The binder covers a patch of the divalent-cation tolerance protein CutA, from Hyphomicrobiales, where a helix bearing both charged and nonpolar side chains lies beside a loop containing histidine and proline. The binder is a nanobody of 112 residues, numbered sequentially rather than by an antibody scheme. All structures and binding effects here are computed, and none has been measured.

Target sequence: MELMQDESPDRLVCVQVTYADAKLARAVAKEIVEKRLAACVHQVRISSTYVWEGKVEEEAEHLLTAKTTMLRARDLETFIRANHPYDEPEFLVLPADAASEGYAKWVRESVA

Starting binder: EVQLVESGGGLVQAGGSLRLSCVASGINISKSSMAWYRQPPGNERDWVATILRITTLYADSVKGRFTVSRDNAKNTLYLQMNSLEPEDTATYYCWDFQRKIWGQGTLVTVSS

Modelled complex:
């Protein structure tokens, strides 16, 4: 197990972003991996609840969770902001406290 | 008022080509994220392609055969469809992500 330091550029992170359409989300996930912006992208159908214009709304969406490094997350943000249908898409970076050594190596090599 | 009007559909032999048009009014297409969807007979609408600010994304089933483009002077979105197959038979719709509106659709029938 590798314990990860804050702000290290090679620290593993999960990046979360949402899309309204399942097949569009899958196409984006393929682009992310093909461009080596992440080693792996998970896709999950979610139900989102939020307030919009004074009313509670509920919407089905598709969550992508990308496994990458802190440094590559900056490139991924640039890609998503340029390639998302919404002007202000969800984009969260969730740093890992630790990862298994083999997995961390694989992620770093996949996005090198 | 925002409107999207599709045209260019028709009957075509397998292997043939068609170009669909989506004329927009009430929005500036050059600043919009837009998509083409299709609804095969008896099925749900299915994502075909999305044109974003910098890039275009395609469903696997149409990649390499279909191309999305826009003509900002005519405020028109295009779908060039080549190497058509009977499975491409559907009503084709354009979609605007920000305004969440559909056009009326244009029917494409591909005969074997």
């Amino acid at each position: 197990m590798e314990l990860m330091q804050d702000e290290s550029p090679d620290r593993l992170v999960c990046v979360q972003v949402t899309y309204a359409d399942a097949k569009l989300a899958r196409a984006v996930a393929k682009e992310i991996v093909e461009k080596r912006l992440a080693a792996c992208v998970h896709q999950v159908r979610i139900s989102s609840t939020y307030v919009w214009e004074g009313k509670v709304e509920e919407e089905a969406e598709h969550l992508l969770t990308a496994k990458t490094t802190m440094l590559r997350a900056r490139d991924l943000e640039t890609f998503i902001r340029a390639n998302h249908p919404y002007d202000e898409p969800e984009f969260l970076v969730l740093p890992a406290d630790a990862a298994s050594e083999g997995y961390a190596k694989w992620v770093r090599e996949s996005v090198a | 008022e925002v409107q999207l009007v599709e045209s260019g559909g028709g009957l075509v032999q397998a292997g043939g080509s068609l170009r669909l048009s989506c004329v927009a009014s009430g929005i500036n297409i050059s600043k919009s994220s837009m998509a083409w969807y299709r609804q095969p007979p008896g099925n749900e609408r299915d994502w075909v392609a999305t044109i974003l600010r910098i890039t275009t994304l395609y469903a696997d089933s149409v990649k390499g055969r279909f191309t999305v483009s826009r003509d900002n002077a005519k405020n028109t979105l295009y779908l060039q469809m080549n190497s058509l197959e009977p499975e491409d038979t559907a009503t084709y719709y354009c979609w605007d992500f920000q305004r969440k509106i559909w056009g009326q659709g244009t029917l494409v029938t591909v005969s074997s």

In the starting model, the binder's framework grips the helix and its approach. Tyr37 hydrogen-bonds to target Asp21, Trp47 lies across target Asp21, Lys23, Leu24 and Ala27, and Asp46 and Asp60 form salt bridges with target Lys23 and Lys30. The binder's variable loops, the CDRs, cover target Leu24, Ala82, Asn83 and Pro85. Each round applies swaps to the incumbent, the best design so far.

Round 1. We are choosing designs to keep, so should R53T/L57V/Y58H bind worse than the incumbent?

Prediction: Yes, far worse. All three swaps lie in CDR2, where Leu57 rests on target Leu24, while Arg53 and Tyr58 only graze target Arg81 and Ala27. The variant has no reliable placement. Shortening Leu57 may weaken a hydrophobic contact, but the swaps cannot be judged separately. The starting design stays.

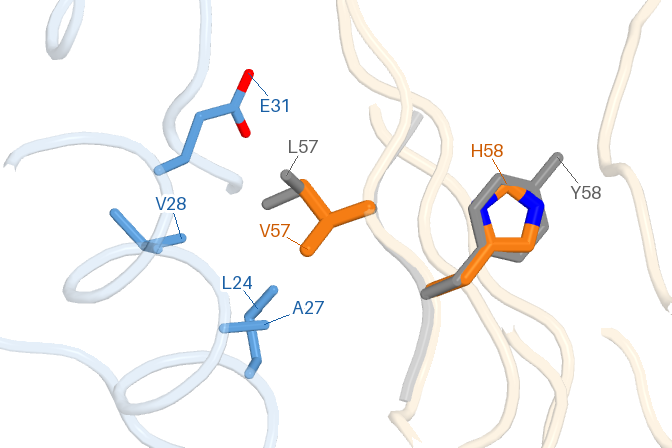
L57V and Y58H near target Leu24, Ala27, Val28 and Glu31, with old side chains gray, new ones orange and target residues blue. Only one of the repeated predictions is pictured each time, with dashes for its possible hydrogen bonds; some don't hold up in repeat predictions, and the text doesn't count them.

Round 2. Is binding impaired by T50D/R53K/F97L?

Prediction: Yes, severely, and the model cannot settle on a complex. Phe97 in CDR3 loses the ring that lies against target Leu24 and Pro85. Thr50 in CDR2, which brushes target Leu24, becomes a charge beside a nonpolar surface. Either seems a likelier cause than the conservative swap at 53.

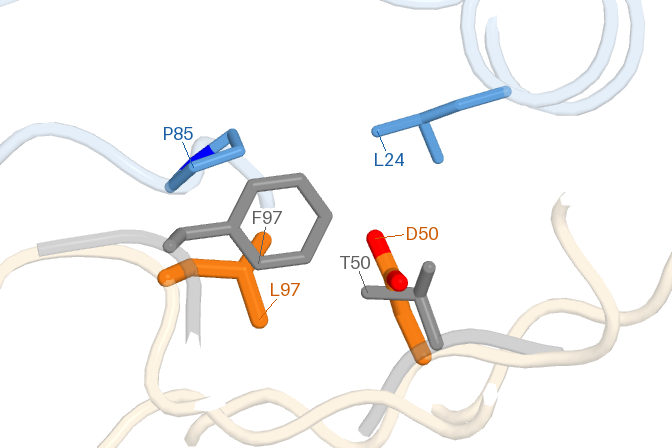
F97L and T50D with target Leu24 and Pro85.

Round 3. How would binding shift if the binder took on T50M/R53Y/Q98K?

Prediction: It would likely weaken. Binder Thr50 and Arg53 have only marginal contacts, and Gln98 in CDR3 has no lasting one. The variant's position is uncertain, and the old contacts do not explain the loss.

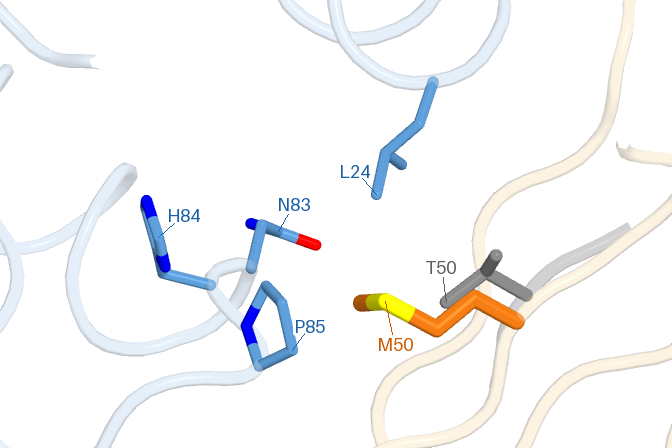
T50M with target Leu24, Asn83, His84 and Pro85.

Round 4. Say whether S33G/F97K/K100M hurts or helps binding.

Prediction: It hurts, and no dependable arrangement emerges. Ser33 in CDR1 and Phe97 both touch target Pro85, whereas binder Lys100 hardly reaches target Glu59. Removing one side chain and trading the ring for a charged chain plausibly leaves the proline poorly covered.

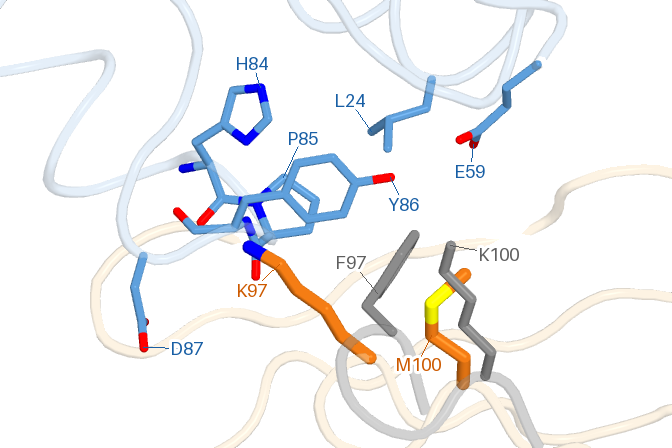
F97K and K100M laid onto the earlier design's pose, near target Leu24, Glu59, Pro85 and Tyr86.

Round 5. Should we expect R53N/F97Y to bind worse than the incumbent?

Prediction: No, it should bind better. Tyr97 keeps the contact with target Pro85 and exchanges Leu24 for Tyr86, and binder Leu52 now also reaches target His84. Asn53 gives up arginine's faint touch on target Arg81. Aromatic rings pack well against proline, and the added hydroxyl may suit the loop's polar edge, though neither swap is tested alone. Both carry forward in the new incumbent.

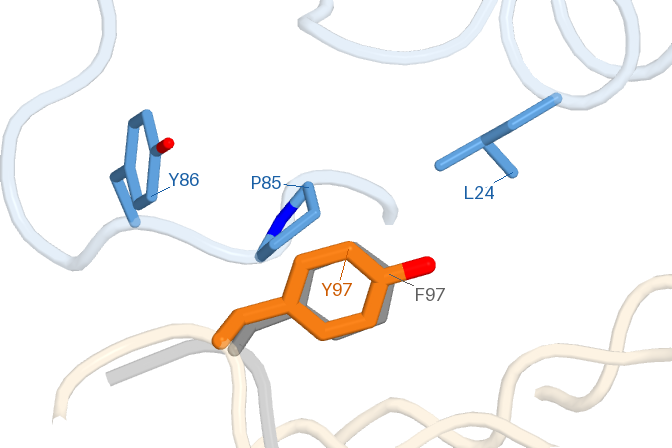
F97Y with target Leu24, Pro85 and Tyr86.

Round 6. Does N53G/L57D/Y97F impair binding?

Prediction: Yes, greatly, leaving no trustworthy model of the complex. In the incumbent, Leu57 lies against target Leu24 and Glu31, so aspartate would put a negative charge beside both a hydrocarbon and another acid. That is the chief suspect, since Phe97 is accommodated in the starting design and Asn53 makes no stable contact.

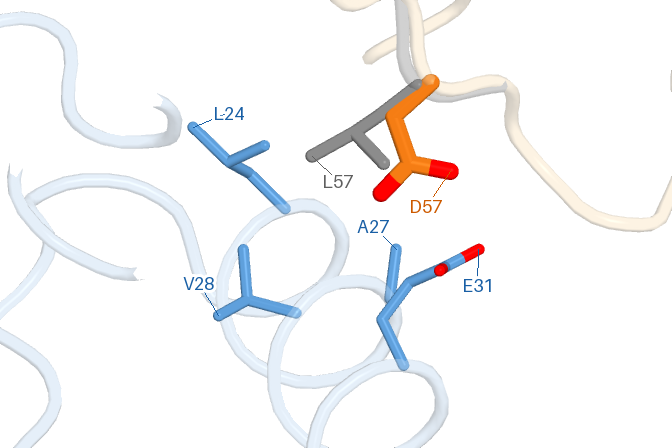
L57D laid onto the earlier design's pose, with target Leu24, Ala27, Val28 and Glu31.

Round 7. What would happen to binding with L57V/Y58G?

Prediction: It would probably weaken sharply. Binder Val57 still meets target Leu24 but no longer reaches Glu31, and Gly58 loses tyrosine's light touch on target Ala27. Valine may be too short to span the helix face, and glycine may loosen the strand that presents it.

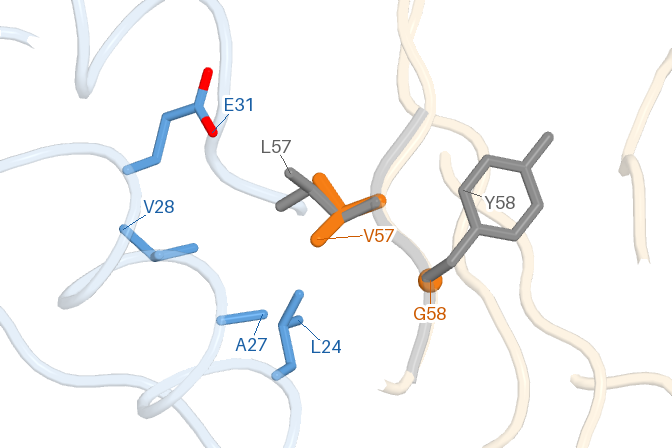
L57V and Y58G with target Leu24, Ala27, Val28 and Glu31.

Round 8. Does L52Y/T55A/L57V hurt or help?

Prediction: It hurts badly, and the binder's placement becomes doubtful. Three CDR2 contacts change together: Leu52 on target Asn83, His84 and Pro85, Thr55 on Asn83, and Leu57 on the helix. Alanine cannot offer a side-chain hydrogen bond, tyrosine adds bulk and a hydroxyl, and valine again shortens 57. Any could contribute.

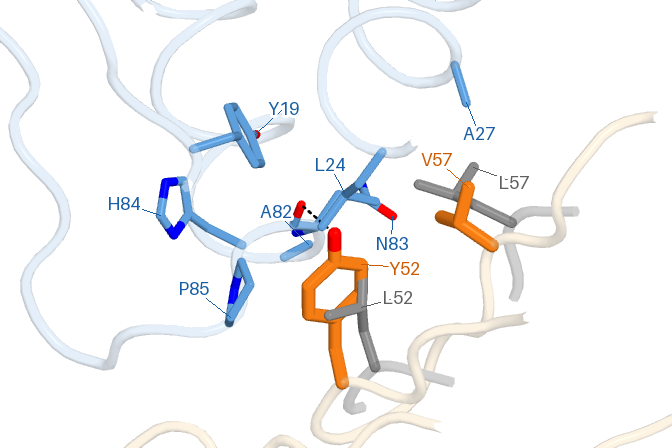
L52Y and L57V with target Leu24, Ala27, Asn83, His84 and Pro85.

Round 9. In deciding what to keep, should we expect weaker binding from S33L/L52H/L57Y?

Prediction: Yes, much weaker, with no convincing docked structure. A branched hydrocarbon replaces the binder's small serine beside target Pro85, and rings with polar atoms replace the leucines on the target's loop and helix. Both crowding and lost hydrophobic packing are plausible.

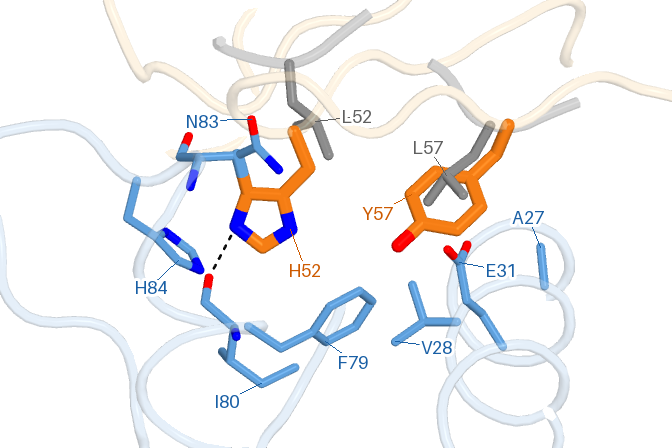
L52H and L57Y with target Ala27, Val28, Glu31, Asn83 and His84.

Round 10. Is binding impaired by Y58F/Y97G?

Prediction: Yes, heavily, and the new contacts cannot be read with confidence. Binder position 58, at the fringe near target Ala27, loses only a hydroxyl. Position 97 loses the whole ring that covers target Pro85 and Tyr86, which is probably the greater cost.

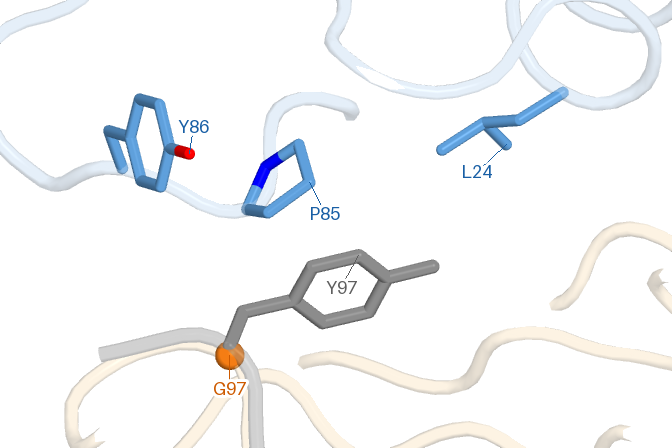
Y97G laid onto the earlier design's pose, with target Leu24, Pro85 and Tyr86.

Round 11. How would binding respond to S33V/Y58R?

Prediction: It would likely fall a long way. The model finds no secure fit. Binder Val33 would place a nonpolar branch near the polar backbone around target Pro85, while Arg58 adds a charge near a helix that already carries several basic residues. Either could be unwelcome.

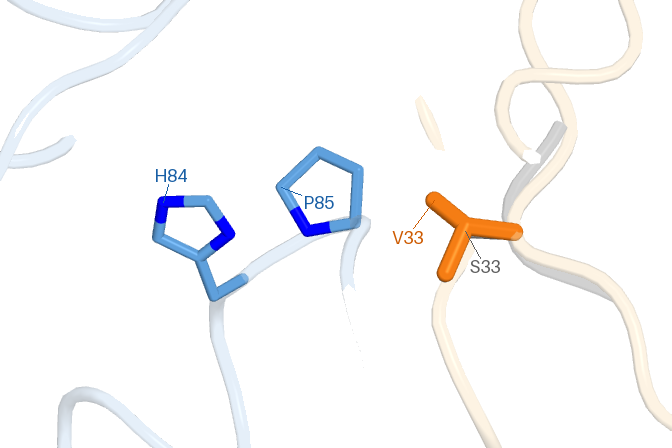
S33V laid onto the earlier design's pose, with target His84 and Pro85.

Round 12. Say whether S33N/L52V/Y97R hurts or helps.

Prediction: It hurts a great deal, and the complex is left undefined. All three binder positions touch target Pro85 in the incumbent. Valine shortens the reach of 52 and arginine removes the aromatic ring at 97, so whatever asparagine does at 33 may be masked.

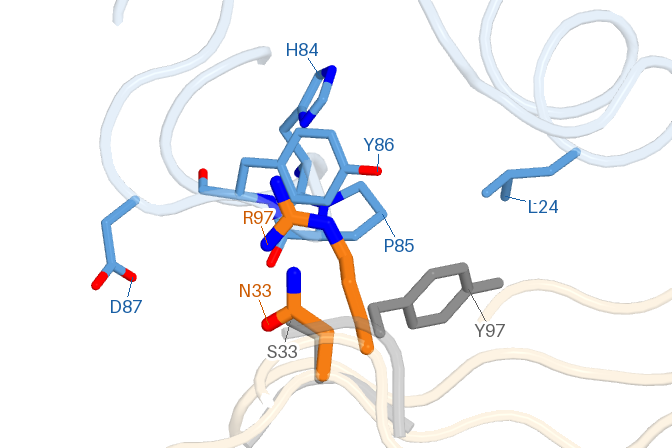
Y97R and S33N laid onto the earlier design's pose, near target His84, Pro85, Tyr86 and Asp87.

Round 13. Should L57H/Y97P bind worse than the incumbent?

Prediction: Yes, far worse. Binder His57 keeps target Leu24 but loses Glu31, and Pro97 keeps target Pro85 but loses Tyr86. New contacts do appear: binder Thr50 settles against target Leu24, binder Gln98 hydrogen-bonds to the backbone of target Asp87, and binder Lys100 to target Tyr50. These gains apparently cannot repay the poorer packing at 57 and 97.

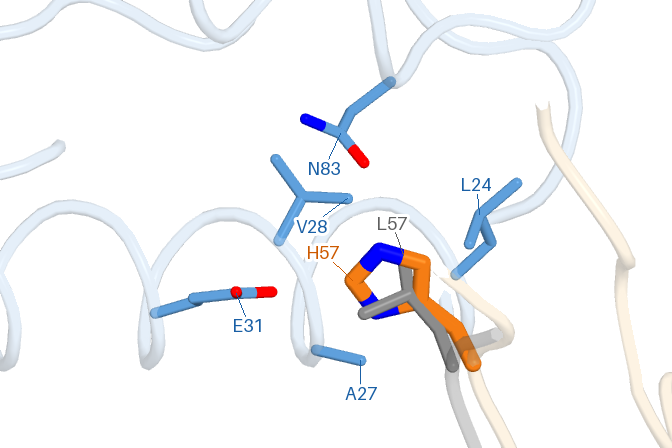
L57H with target Leu24, Ala27, Val28, Glu31 and Asn83.

Round 14. Does binding suffer with T55Q/L57N/Y97W?

Prediction: Yes, severely, and no orientation is credible. The binder's side chain on target Asn83 grows longer, the one on Leu24 turns polar, and the ring on Pro85 gets larger. Tryptophan may be too big, but the loss of hydrophobic character at 57 could be enough to explain the result.

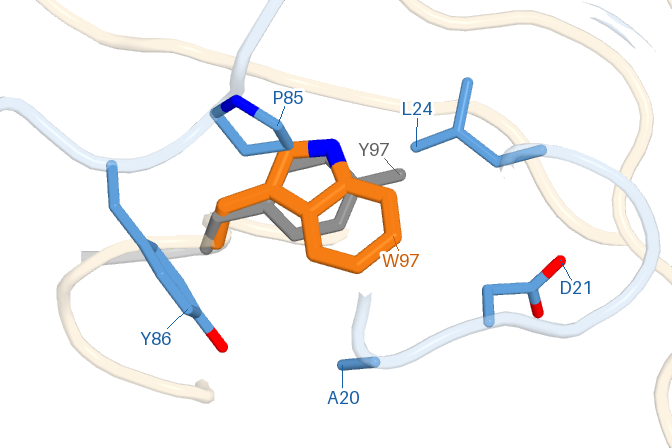
Y97W with target Asp21, Leu24, Pro85 and Tyr86.

Round 15. How would binding shift with S33H/L52Y?

Prediction: It would probably weaken greatly. Binder Ser33 and Leu52 share target Pro85, so the swaps bring two polar rings to the same short stretch of loop. They may compete for room, although the modelled complex is too uncertain to show it.

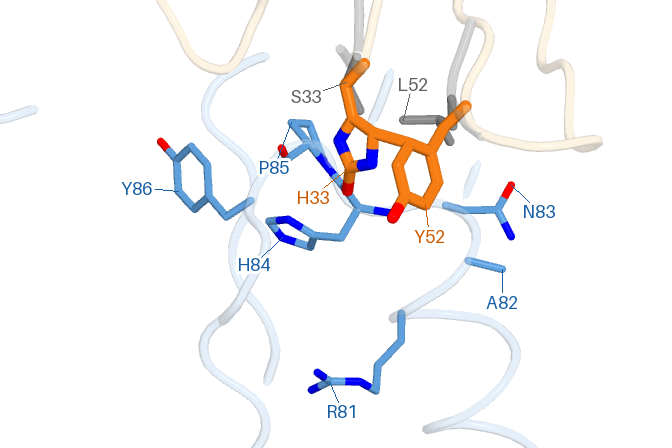
L52Y and S33H with target Ala82, Asn83, His84 and Pro85.

Round 16. Does S33N/L52F/L57I hurt or help?

Prediction: It helps. Binder Asn33 stays against target Pro85 and adds hydrogen bonds to the backbone of His84 and Pro85. Phe52 covers target Asn83, His84 and Pro85, as leucine does. Ile57 keeps target Leu24 and trades Glu31 for Ala27 and Asn83, while binder Thr55 stops packing against Asn83 but has a hydrogen bond to it.

Asparagine's amide seems well suited to the loop's backbone, though the credit cannot be divided. The loss in round 12 may therefore come from its companion swaps. Phenylalanine's presence here also suggests that ring size alone does not explain the losses involving Tyr52. All three swaps enter the new incumbent.

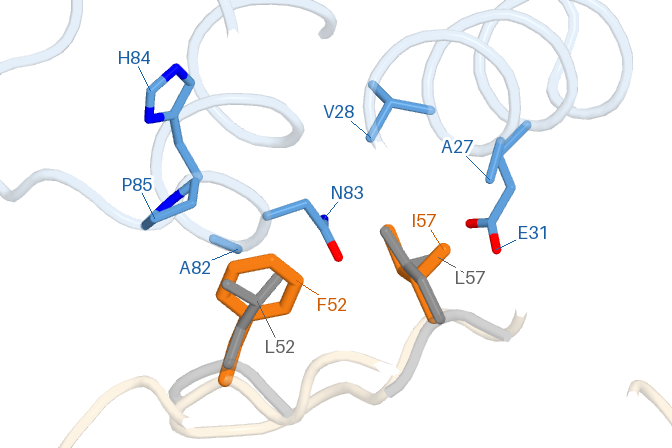
L52F and L57I with target Ala27, Val28, Glu31, Asn83, His84 and Pro85.

Round 17. For our choice of designs, should N33L/T50F/I57R bind worse than the incumbent?

Prediction: Yes, much worse, with no reliable binding geometry. Leucine cannot make the side-chain hydrogen bonds of binder Asn33. Phe50 adds bulk where threonine only skims target Leu24, and Arg57 brings a long charged chain where isoleucine meets target Leu24, Ala27 and Asn83. Nearby target Glu31 is evidently no rescue.

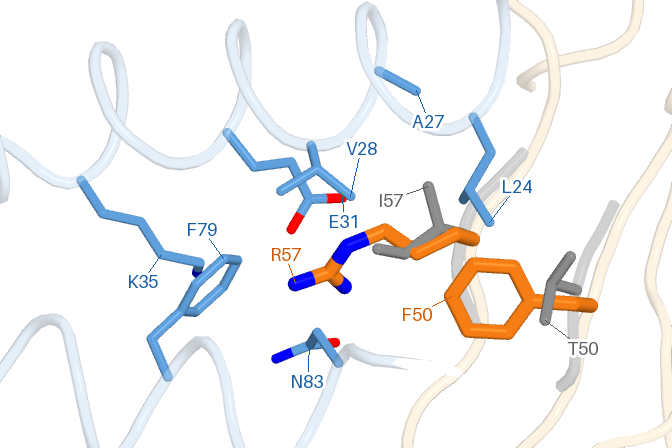
I57R and T50F laid onto the earlier design's pose, near target Leu24, Ala27, Glu31 and Asn83.

Round 18. Is binding impaired by T55S/I57L/Q98K?

Prediction: Not at all; it is enhanced. Binder Ser55 keeps the hydrogen bond to target Asn83 and adds one to the backbone of Ala82, perhaps because shedding a methyl lets the hydroxyl approach more closely. Leu57 gives up target Ala27 and Asn83 to lie along Leu24, Val28 and Glu31. Lys98, like glutamine, has no persistent contact, and it also appears in the weaker variant of round 3, so its role is unclear. All three swaps are kept.

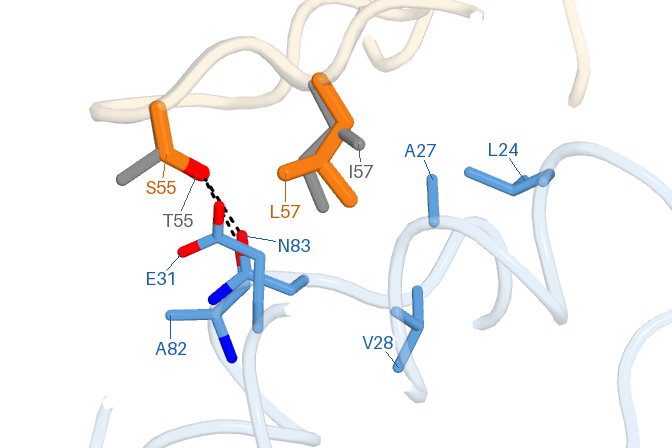
I57L and T55S with target Leu24, Val28, Glu31, Ala82 and Asn83.

This last incumbent is the best design overall. It differs from the start by S33N/L52F/R53N/T55S/F97Y/Q98K, with position 57 back at leucine. It is predicted to bind far better than the start, and its interface is modelled with confidence.

Final binder: EVQLVESGGGLVQAGGSLRLSCVASGINISKSNMAWYRQPPGNERDWVATIFNISTLYADSVKGRFTVSRDNAKNTLYLQMNSLEPEDTATYYCWDYKRKIWGQGTLVTVSS

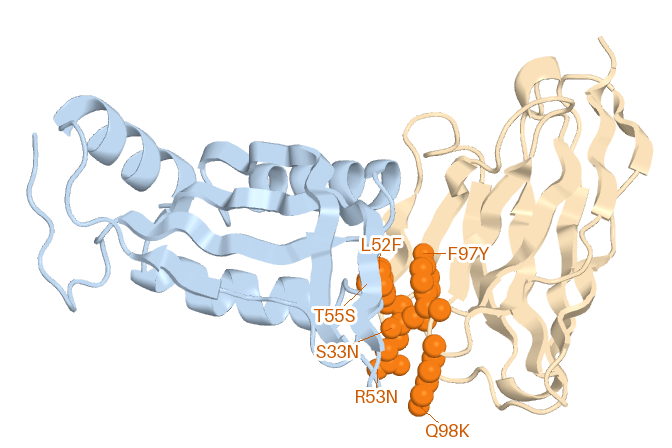
The whole final complex, with the target pale blue, the binder pale orange and side chains that differ from the start as orange spheres.

On the target's helix, the predictions favor a hydrophobic center bordered by complementary charges. Binder Trp47 and a leucine or isoleucine at 57 cover target Leu24, while binder Tyr37 hydrogen-bonds to target Asp21. In the final model, binder Asp46 pairs with target Lys23, Asp60 with Arg26 and Lys30, and Lys63 with Glu31. These framework residues are never swapped, so their importance is inferred from contacts alone.

On the target's loop, the predictions favor rings around Pro85, with phenylalanine at binder position 52 and tyrosine at 97. They also favor compact hydrogen-bonding side chains: asparagine at 33 for the backbone of His84 and Pro85, and serine at 55 for Ala82 and Asn83.

Because swaps always come in groups, the cautions are tentative. The predictions disfavor shorter, polar, charged or aromatic residues at 57, loss of the six-membered ring at 97, valine or polar rings at 52, and glycine, hydrophobic or bulky residues at 33. They also favor leaving Thr50 and Tyr58 alone, since every variant that alters either is predicted to bind worse, however light their contacts look.